User: The target is UPF0292 protein AF_0905 from Archaeoglobus fulgidus.

Target sequence: MEDYKPFFEAIDELKEKSENGWVVVVEGKKDVRSLRAIGVSGEIVVFTGYASTADTLKDRKVIILTDSDAKGMEIEKGLVEALKTYGKIPDVEIKRKIFSNVRKEISKVEEISAFYEKISGIEL

Starting antibody Fv, numbered sequentially along each chain: VH: EVQLVQSGAEVKKPGSSVKVSCKASGGTFSDYTISWVRQAPGQGLEWMGRIIPIFDTANYAQKFQGRVTITADESTSTAYMELSSLRSEDTAVYYCARESYYRYDGYYFDYWGQGTLVTVSS VL: NFMLTQPHSVSESPGKTVTISCTRSSGSIASNYVQWYQQRPGSAPTTVIYEDNQRPSGVPDRFSGSIDSSSNSASLTISGLKTEDEADYYCQSYDSSTYHWVFGGGTKLTVL

Here is the predicted structure of the unmutated complex.
């Protein structure tokens, strides 16, 4: 449990921001299901393209939560740049906090709920 | 309907350059990555590089680094691939392909151009 | 970098089943999704499998994909072979360390 305390703290921060109007951007439908299972209750948007996703989110507070792998970092970088054209700076730090402490076990957002259940003992 | 239409066949001399165009229609050009793939006669598919049009940023396979330049013009929804210092082994069909988005429809090359034959005569 | 190795050719009779392998040379085949492309002579490739085992809309369910971690390979299986399946087939995967796409060498399927 102590080895995973930063992971749980990052999940709590994610849930709090989601409740307070931050929109979470993910790569796919399985990621949405995973985040709902752990209690993320606010709006979640699936990435559909750099320009179209940024246009949808240009007036919103945004958390980018793509996978912690090369493609997920590429999408994050691209969406950050696209949102900059609207003067928006998305949160990319929650993703780093979630994965930096568990990256040897998981790298995909869709894996979060099963991993959470495994290390917490809470049935989801 | 998404389409990728490439420029016509070319015959080139060794040492020259070729620039192939790929015009996209039926979608939002800045949403997608465009890859370039070539195929020498009787050979397999070989990935050359890609561009993400919204950044105007490209990366290239190591084999082609220094000889290939991939660009995009968002105003005309057109990607370009230029290969310099041509040799006879560069004779191939050159394809552009659009990378589909990961997780919504999967991640793959969902649309391909018709191909452009470039012949380098020695 | 890794390579994807496919058999040069395979053949089988109409109505039968064929499997085309795609073996990754280094690192795990499971590290990145595998795609399969079909190319008929004179035509651009088209996708028959993405994300290891998913079919794009319009691809018949007799095309299936699988991963075998023990042999470090992916497989394309075509059941109920038809003469129209005669084509070249390529596997493809992403190299996350270089941000490059890698294609297999291709397999010519002959339907006799």
């Amino acid at each position: 449990m102590e080895d995973y305390k930063p992971f749980f703290e990052a999940i709590d921060e994610l849930k709090e921001k989601s409740e307070n109007g931050w929109v979470v951007v993910v790569e796919g439908k399985k990621d949405v299901r995973s985040l709902r299972a752990i209690g993320v209750s606010g709006e979640i948007v699936v990435f559909t393209g750099y320009a179209s996703t940024a246009d949808t989110l240009k007036d919103r507070k945004v958390i980018i939560l793509t996978d912690s792998d090369a493609k997920g970092m590429e999408i994050e970088k691209g969406l950050v740049e696209a949102l900059k054209t609207y003067g928006k700076i998305p949160d990319v730090e929650i993703k780093r906090k979630i994965f930096s402490n568990v990256r040897k076990e998981i790298s995909k957002v869709e894996e979060i709920s099963a991993f959470y259940e495994k290390i917490s003992g809470i049935e989801l | 309907e998404v389409q990728l239409v490439q420029s016509g066949a070319e015959v080139k001399k060794p040492g020259s350059s070729v620039k192939v165009s790929c015009k996209a229609s039926g979608g939002t050009f800045s949403d997608y990555t465009i890859s370039w793939v070539r195929q020498a006669p009787g050979q397999g598919l070989e990935w050359m590089g890609r561009i993400i049009p919204i950044f105007d940023t490209a990366n290239y396979a190591q084999k082609f680094q220094g000889r290939v330049t991939i660009t995009a013009d968002e105003s005309t929804s057109t990607a370009y691939m230029e290969l310099s210092s041509l040799r006879s082994e560069d004779t191939a069909v050159y394809y552009c392909a659009r990378e589909s988005y990961y997780r919504y429809d999967g991640y793959y090359f969902d649309y391909w151009g018709q191909g452009t034959l470039v012949t380098v005569s020695s | 970098n890794f390579m994807l190795t496919q058999p040069h050719s395979v053949s089988e009779s109409p109505g039968k089943t064929v499997t085309i392998s795609c073996t990754r040379s280094s690192g795990s085949i499971a590290s990145n999704y595998v795609q399969w492309y079909q190319q008929r002579p004179g035509s651009a490739p088209t996708t028959v499998i993405y994300e290891d085992n998913q079919r794009p809309s319009g691809v018949p369910d007799r095309f299936s994909g699988s991963i075998d971690s023990s042999s470090n390979s992916a497989s394309l299986t075509i059941s109920g072979l038809k003469t129209e399946d005669e084509a070249d087939y390529y596997c493809q995967s992403y190299d996350s360390s270089t941000y490059h796409w890698v294609f297999g060498g291709g397999t010519k399927l002959t339907v006799l």

Model: All structures and outcomes here are computed predictions, not laboratory measurements.

User: What does VH Thr33→Ala + VH Arg50→Val + VH Tyr104→Thr + VH Asp105→Ser + VL Ser31→Asp do?

Model: The starting Fv has no reliable placement on the target, so its contacts are unknown. The variant is an equally poor predicted binder, also unplaced, but becomes the current lead.

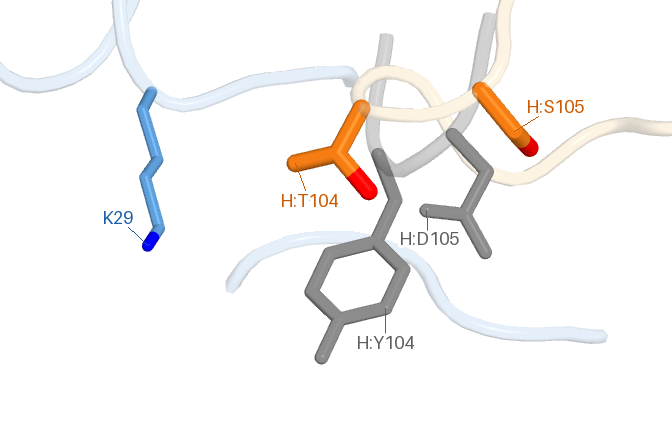
VH Asp105→Ser + VH Tyr104→Thr near target Lys29, with old side chains gray, new ones orange and target residues blue. Each close-up shows one of several predicted models, with close polar atoms joined by dashes; the description keeps to bonds found in a majority of the models.

User: And VH Thr104→Glu?

Model: Thr104 has no assignable partners. Predicted affinity hardly moves, the pose stays uncertain, and the mutation is dropped.

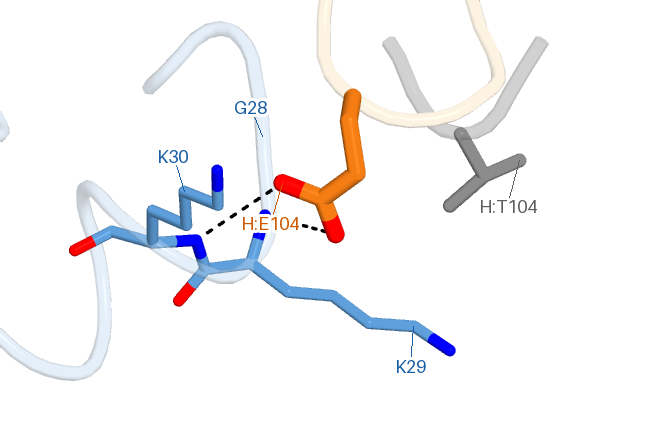
VH Thr104→Glu with target Gly28, Lys29 and Lys30.

User: What about VH Thr104→Ser + VL Asp31→Ser + VL Gln35→Arg?

Model: Again the old contacts are unknown. Predicted binding remains just as poor, with no dependable interface to interpret. The current lead stands.

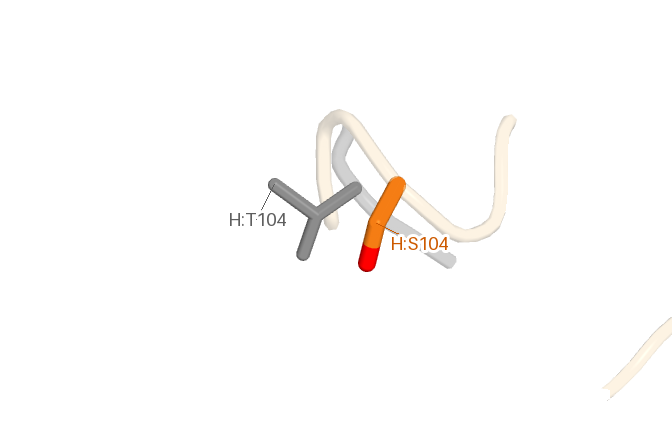
VH Thr104→Ser, with the old binder overlaid on the new pose and no target residue nearby.

User: Next is VH Thr57→Asp + VH Thr104→Asp.

Model: Neither threonine has known contacts. Predicted affinity rises, making this the current lead. A defined pose appears, with VH Asp104 against target Lys29 and VH Asp57 lacking a steady partner. An acid may suit that lysine, but Glu104 alone brings no gain, and neither aspartate is tested separately.

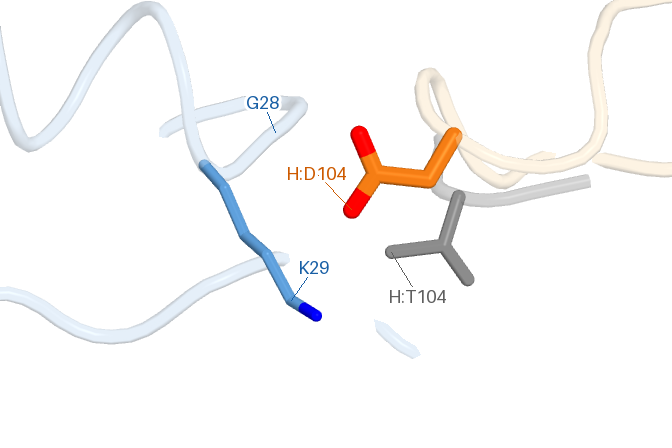
VH Thr104→Asp beside target Gly28 and Lys29.

User: How does VH Val50→Arg + VH Asp104→Lys fare?

Model: Val50 makes no consistent contact, while Asp104 rests on target Lys29. Predicted affinity falls sharply, and the pose becomes unreliable. Repulsion between the new lysine and target Lys29 is plausible, though the arginine could contribute. Neither is kept.

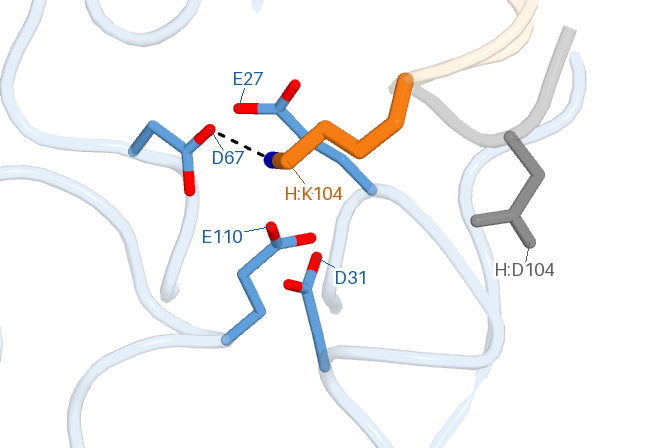
VH Asp104→Lys, with the old binder overlaid on the new pose, and target Glu27, Asp31, Asp67 and Glu110.

User: And VH Val50→Arg + VH Asp56→Gly + VL Gln35→Lys?

Model: None of the old residues steadily touches the target. This step is predicted to be harmless, but the current lead stays. VH Arg50 forms a salt bridge with target Glu74, perhaps offset by its closeness to positively charged target Lys71. VH Arg103 also loses its packing against target Gly28.

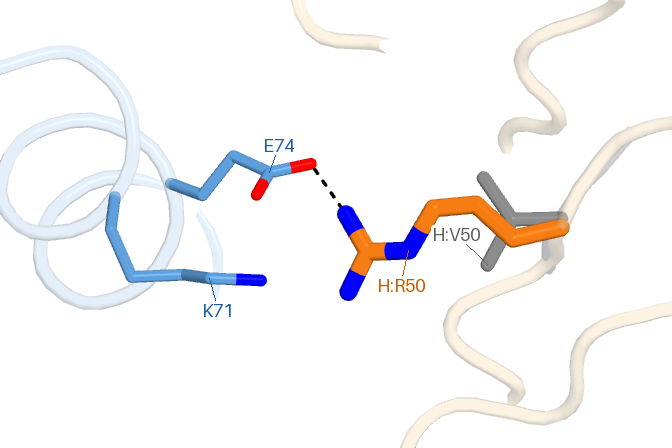
VH Val50→Arg with target Lys71 and Glu74.

User: What happens with VH Asp31→Pro + VH Tyr101→Leu?

Model: VH Asp31 lies against target Gly49 and Ser52, hydrogen-bonding to the target backbone from Tyr50 to Ser52 and to the serine's side chain. VH Tyr101 meets target Phe47 and Tyr50. The variant is a far poorer predicted binder, has no clear pose, and is discarded. Proline lacks a carboxylate and a backbone NH, and leucine lacks an aromatic ring, so either could be responsible.

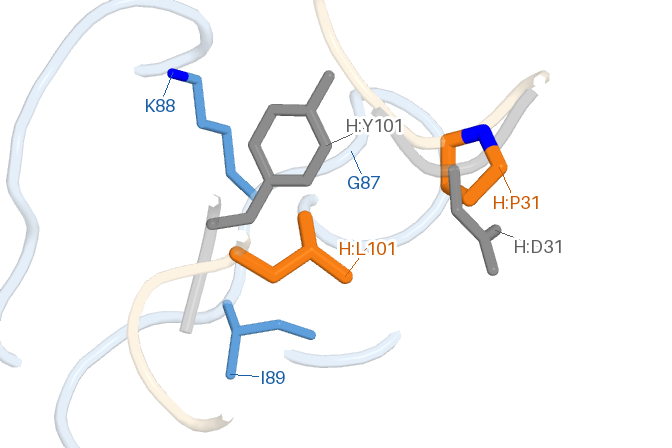
VH Asp31→Pro + VH Tyr101→Leu, with the old binder overlaid on the new pose, and target Gly87, Lys88 and Ile89.

User: What about VH Val50→Arg + VH Asp56→Gly + VL Asp31→Ser?

Model: All three old residues lack stable target contacts. Predicted affinity probably falls, so the current lead stays. The placement becomes uncertain, which the contacts do not explain.

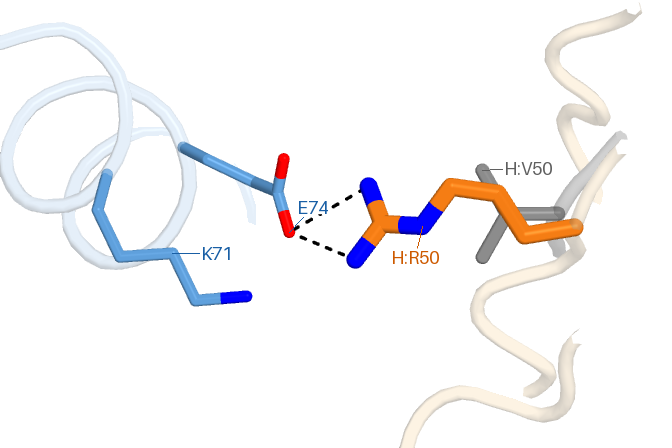
VH Val50→Arg near target Lys71 and Glu74.

User: Next is VH Ala33→His + VH Phe55→Tyr + VH Arg103→Ser + VH Ser105→Arg + VL Asn32→Asp.

Model: Phe55 lies on target Lys77 and Glu81. Arg103 touches target Gly28 and forms salt bridges with target Asp67 and Glu110. The others have no steady partners. This is a far better predicted binder and becomes the current lead.

VH His33 packs against and hydrogen-bonds to target Tyr50, and VH Tyr55 adds contact with target Gly78. VH Ser103 only grazes the surface, while VH Arg105 and VL Asp32 make no lasting contact. VH Tyr101 and Asp104 gain hydrogen bonds to target Glu27's backbone, as VH Tyr107 loses its bond to that residue and VH Glu99 its salt bridge to target Lys71. The new packing and backbone bonds may outweigh these losses, but no single mutation can be credited.

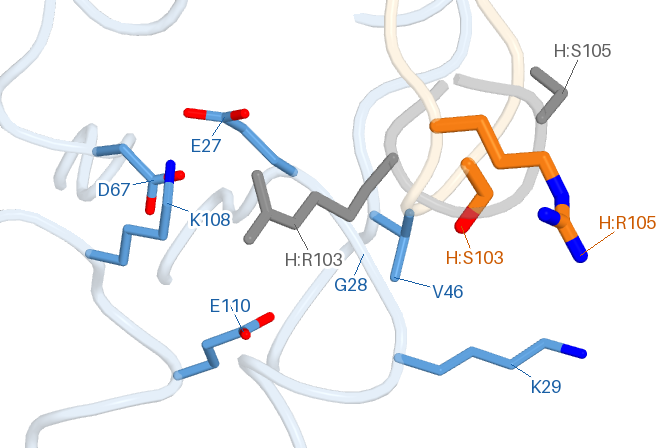
VH Arg103→Ser + VH Ser105→Arg among target residues including Glu27, Gly28, Asp67 and Glu110.

User: And VH Val50→Arg + VH Tyr107→Trp + VL Gln35→Lys?

Model: Of these, only Tyr107 has steady partners, target Phe47 and Tyr50. The combination is predicted to be helpful and joins the current lead. VH Trp107 covers the same pair, VH Arg50 bridges to target Glu74, and VL Asp32 now bridges to target Lys71. VL Lys35 has no steady contact, and VH Asp104 loses a bond to target Lys30's backbone. The matched charges, the larger ring or both may account for the gain.

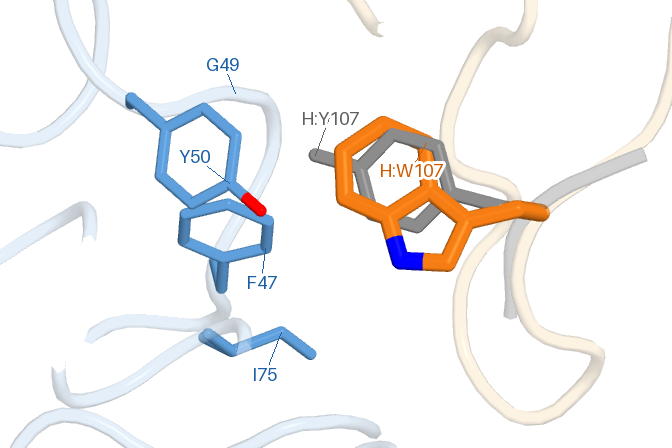
VH Tyr107→Trp with target Phe47, Gly49, Tyr50 and Ile75.

User: What does VH Asp57→Glu do?

Model: Asp57 by now forms a salt bridge with target Lys77. Predicted affinity is essentially unchanged. Glutamate keeps the bridge, suggesting either acid fits, and aspartate is retained.

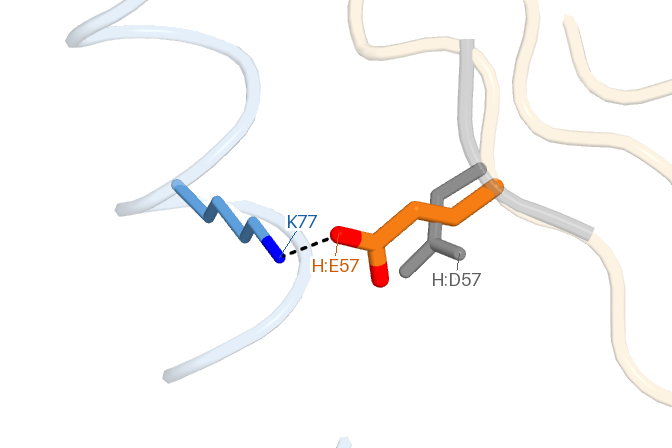
VH Asp57→Glu beside target Lys77.

User: How about VH Gly27→Tyr + VH Asp104→Gly?

Model: Gly27 has no regular partner. Asp104 touches target Gly28 and bonds to target Lys29's backbone, but sits near the target's acidic Asp31 and Glu110. The pair is predicted to be neutral and is not kept. VH Gly104 makes a backbone hydrogen bond with target Glu27, and VH Asp31 and Tyr32 gain bonds to the target backbone. These bonds and reduced repulsion may balance the lost contacts.

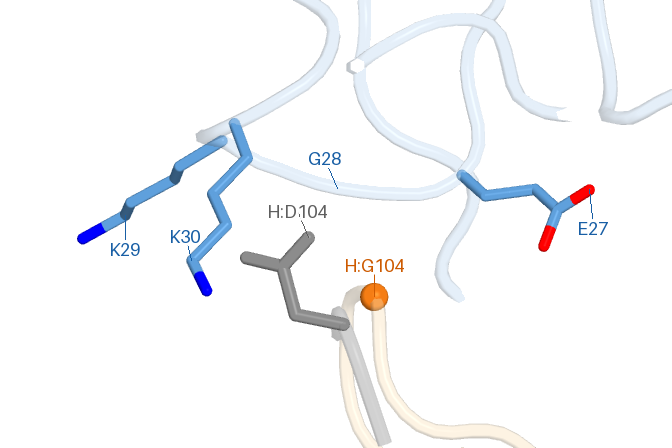
VH Asp104→Gly with target Glu27 through Lys30.

User: And VH Ile54→Val + VH Tyr101→Phe + VL Tyr94→Lys?

Model: Ile54 contacts target Tyr50, Gly78 and Ala82. Tyr101 bonds to target Glu27's backbone and lies against target Phe47 and Ile75, while Tyr94 rests on target Lys71. The step is predicted to be harmful and is rejected.

VH Val54 keeps the same neighbors, and VH Phe101 still packs but lacks the hydroxyl for the hydrogen bond. VL Lys94 loses contact, and VL Asp32's bridge to target Lys71 disappears. The missing bond or added positive charge near that lysine could explain the drop.

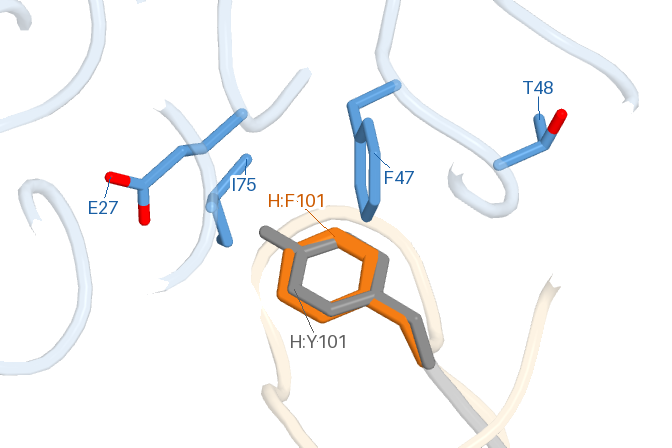
VH Tyr101→Phe with target Glu27, Phe47, Thr48 and Ile75.

User: What about VH Gly27→Tyr alone?

Model: The glycine makes no steady contact. Predicted affinity holds level, and the current lead stays. Tyrosine finds no partner either. Elsewhere, new bonds to the target backbone may offset the loss of VH Asp57's bridge to target Lys77.

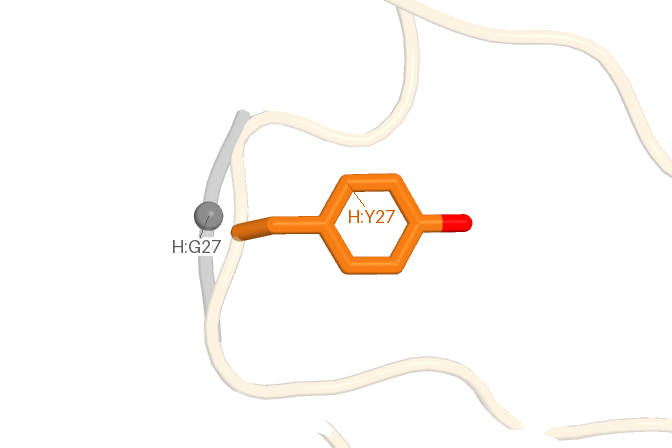
VH Gly27→Tyr, with no target residue close enough to draw.

User: And VH Gly27→Tyr + VL His100→Gly?

Model: Neither old residue consistently touches the target. Predicted affinity rises slightly, and both mutations enter the current lead. The new residues also lack partners, but VH Asp31 and Asp104 gain bonds to the backbone of target Tyr50 and Lys30, respectively. Since the tyrosine alone is neutral, VL Gly100 may help indirectly, perhaps by letting the loops settle.

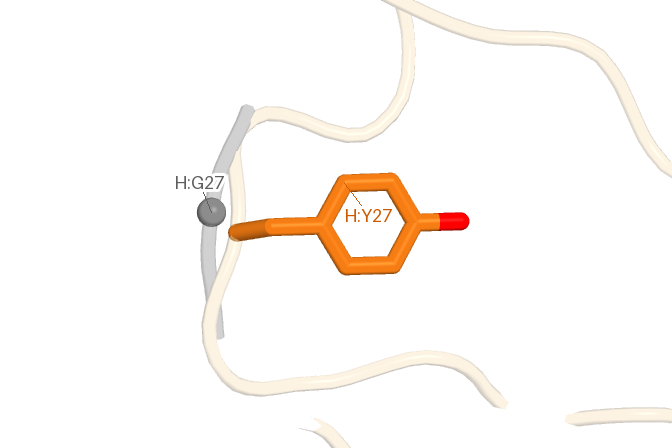
VH Gly27→Tyr, shown without target residues because none lies nearby.

User: Which design is best overall, and what does this target want?

Model: That last variant, a far better predicted binder than the start, has a confidently modelled interface: VH: EVQLVQSGAEVKKPGSSVKVSCKASGYTFSDYHISWVRQAPGQGLEWMGRIIPIYDDANYAQKFQGRVTITADESTSTAYMELSSLRSEDTAVYYCARESYYSDRGWYFDYWGQGTLVTVSS VL: NFMLTQPHSVSESPGKTVTISCTRSSGSIADDYVKWYQQRPGSAPTTVIYEDNQRPSGVPDRFSGSIDSSSNSASLTISGLKTEDEADYYCQSYDSSTYGWVFGGGTKLTVL

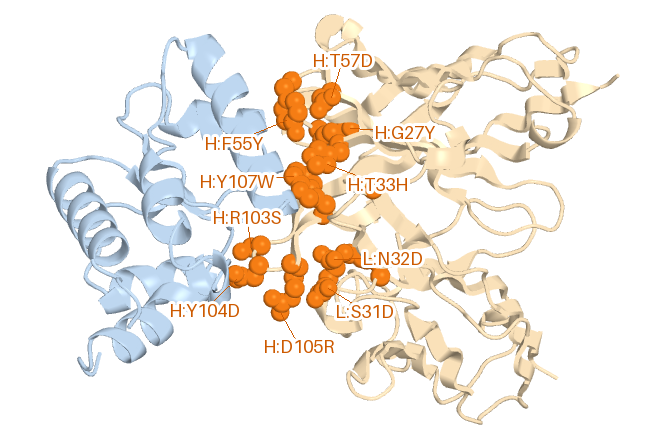
The final complex, with the target pale blue, the binder pale orange and side chains differing from the start as orange spheres.

The predictions favor aromatic and hydrophobic side chains around target Phe47 and Tyr50, supplied by VH His33, Ile52, Ile54, Tyr101 and Trp107. VH Tyr55 and VL Tyr94 and Tyr99 add rings along the target helix spanning Ala70 to Glu81. Hydrogen bonds to the target backbone come from VH Asp31, Tyr101 and Asp104, although glycine appears tolerated at VH 104.

They also favor complementary charges: VH Arg50 for target Glu74, VL Asp32 for target Lys71, and either acid at VH 57 for target Lys77. Context matters, since VH Arg50 appears in better, unchanged and poorer predicted binders.

They disfavor proline at VH 31, replacing VH Tyr101 with leucine or phenylalanine, and lysine at VH 104 or VL 94, though each of these warnings comes from mutations made in combination.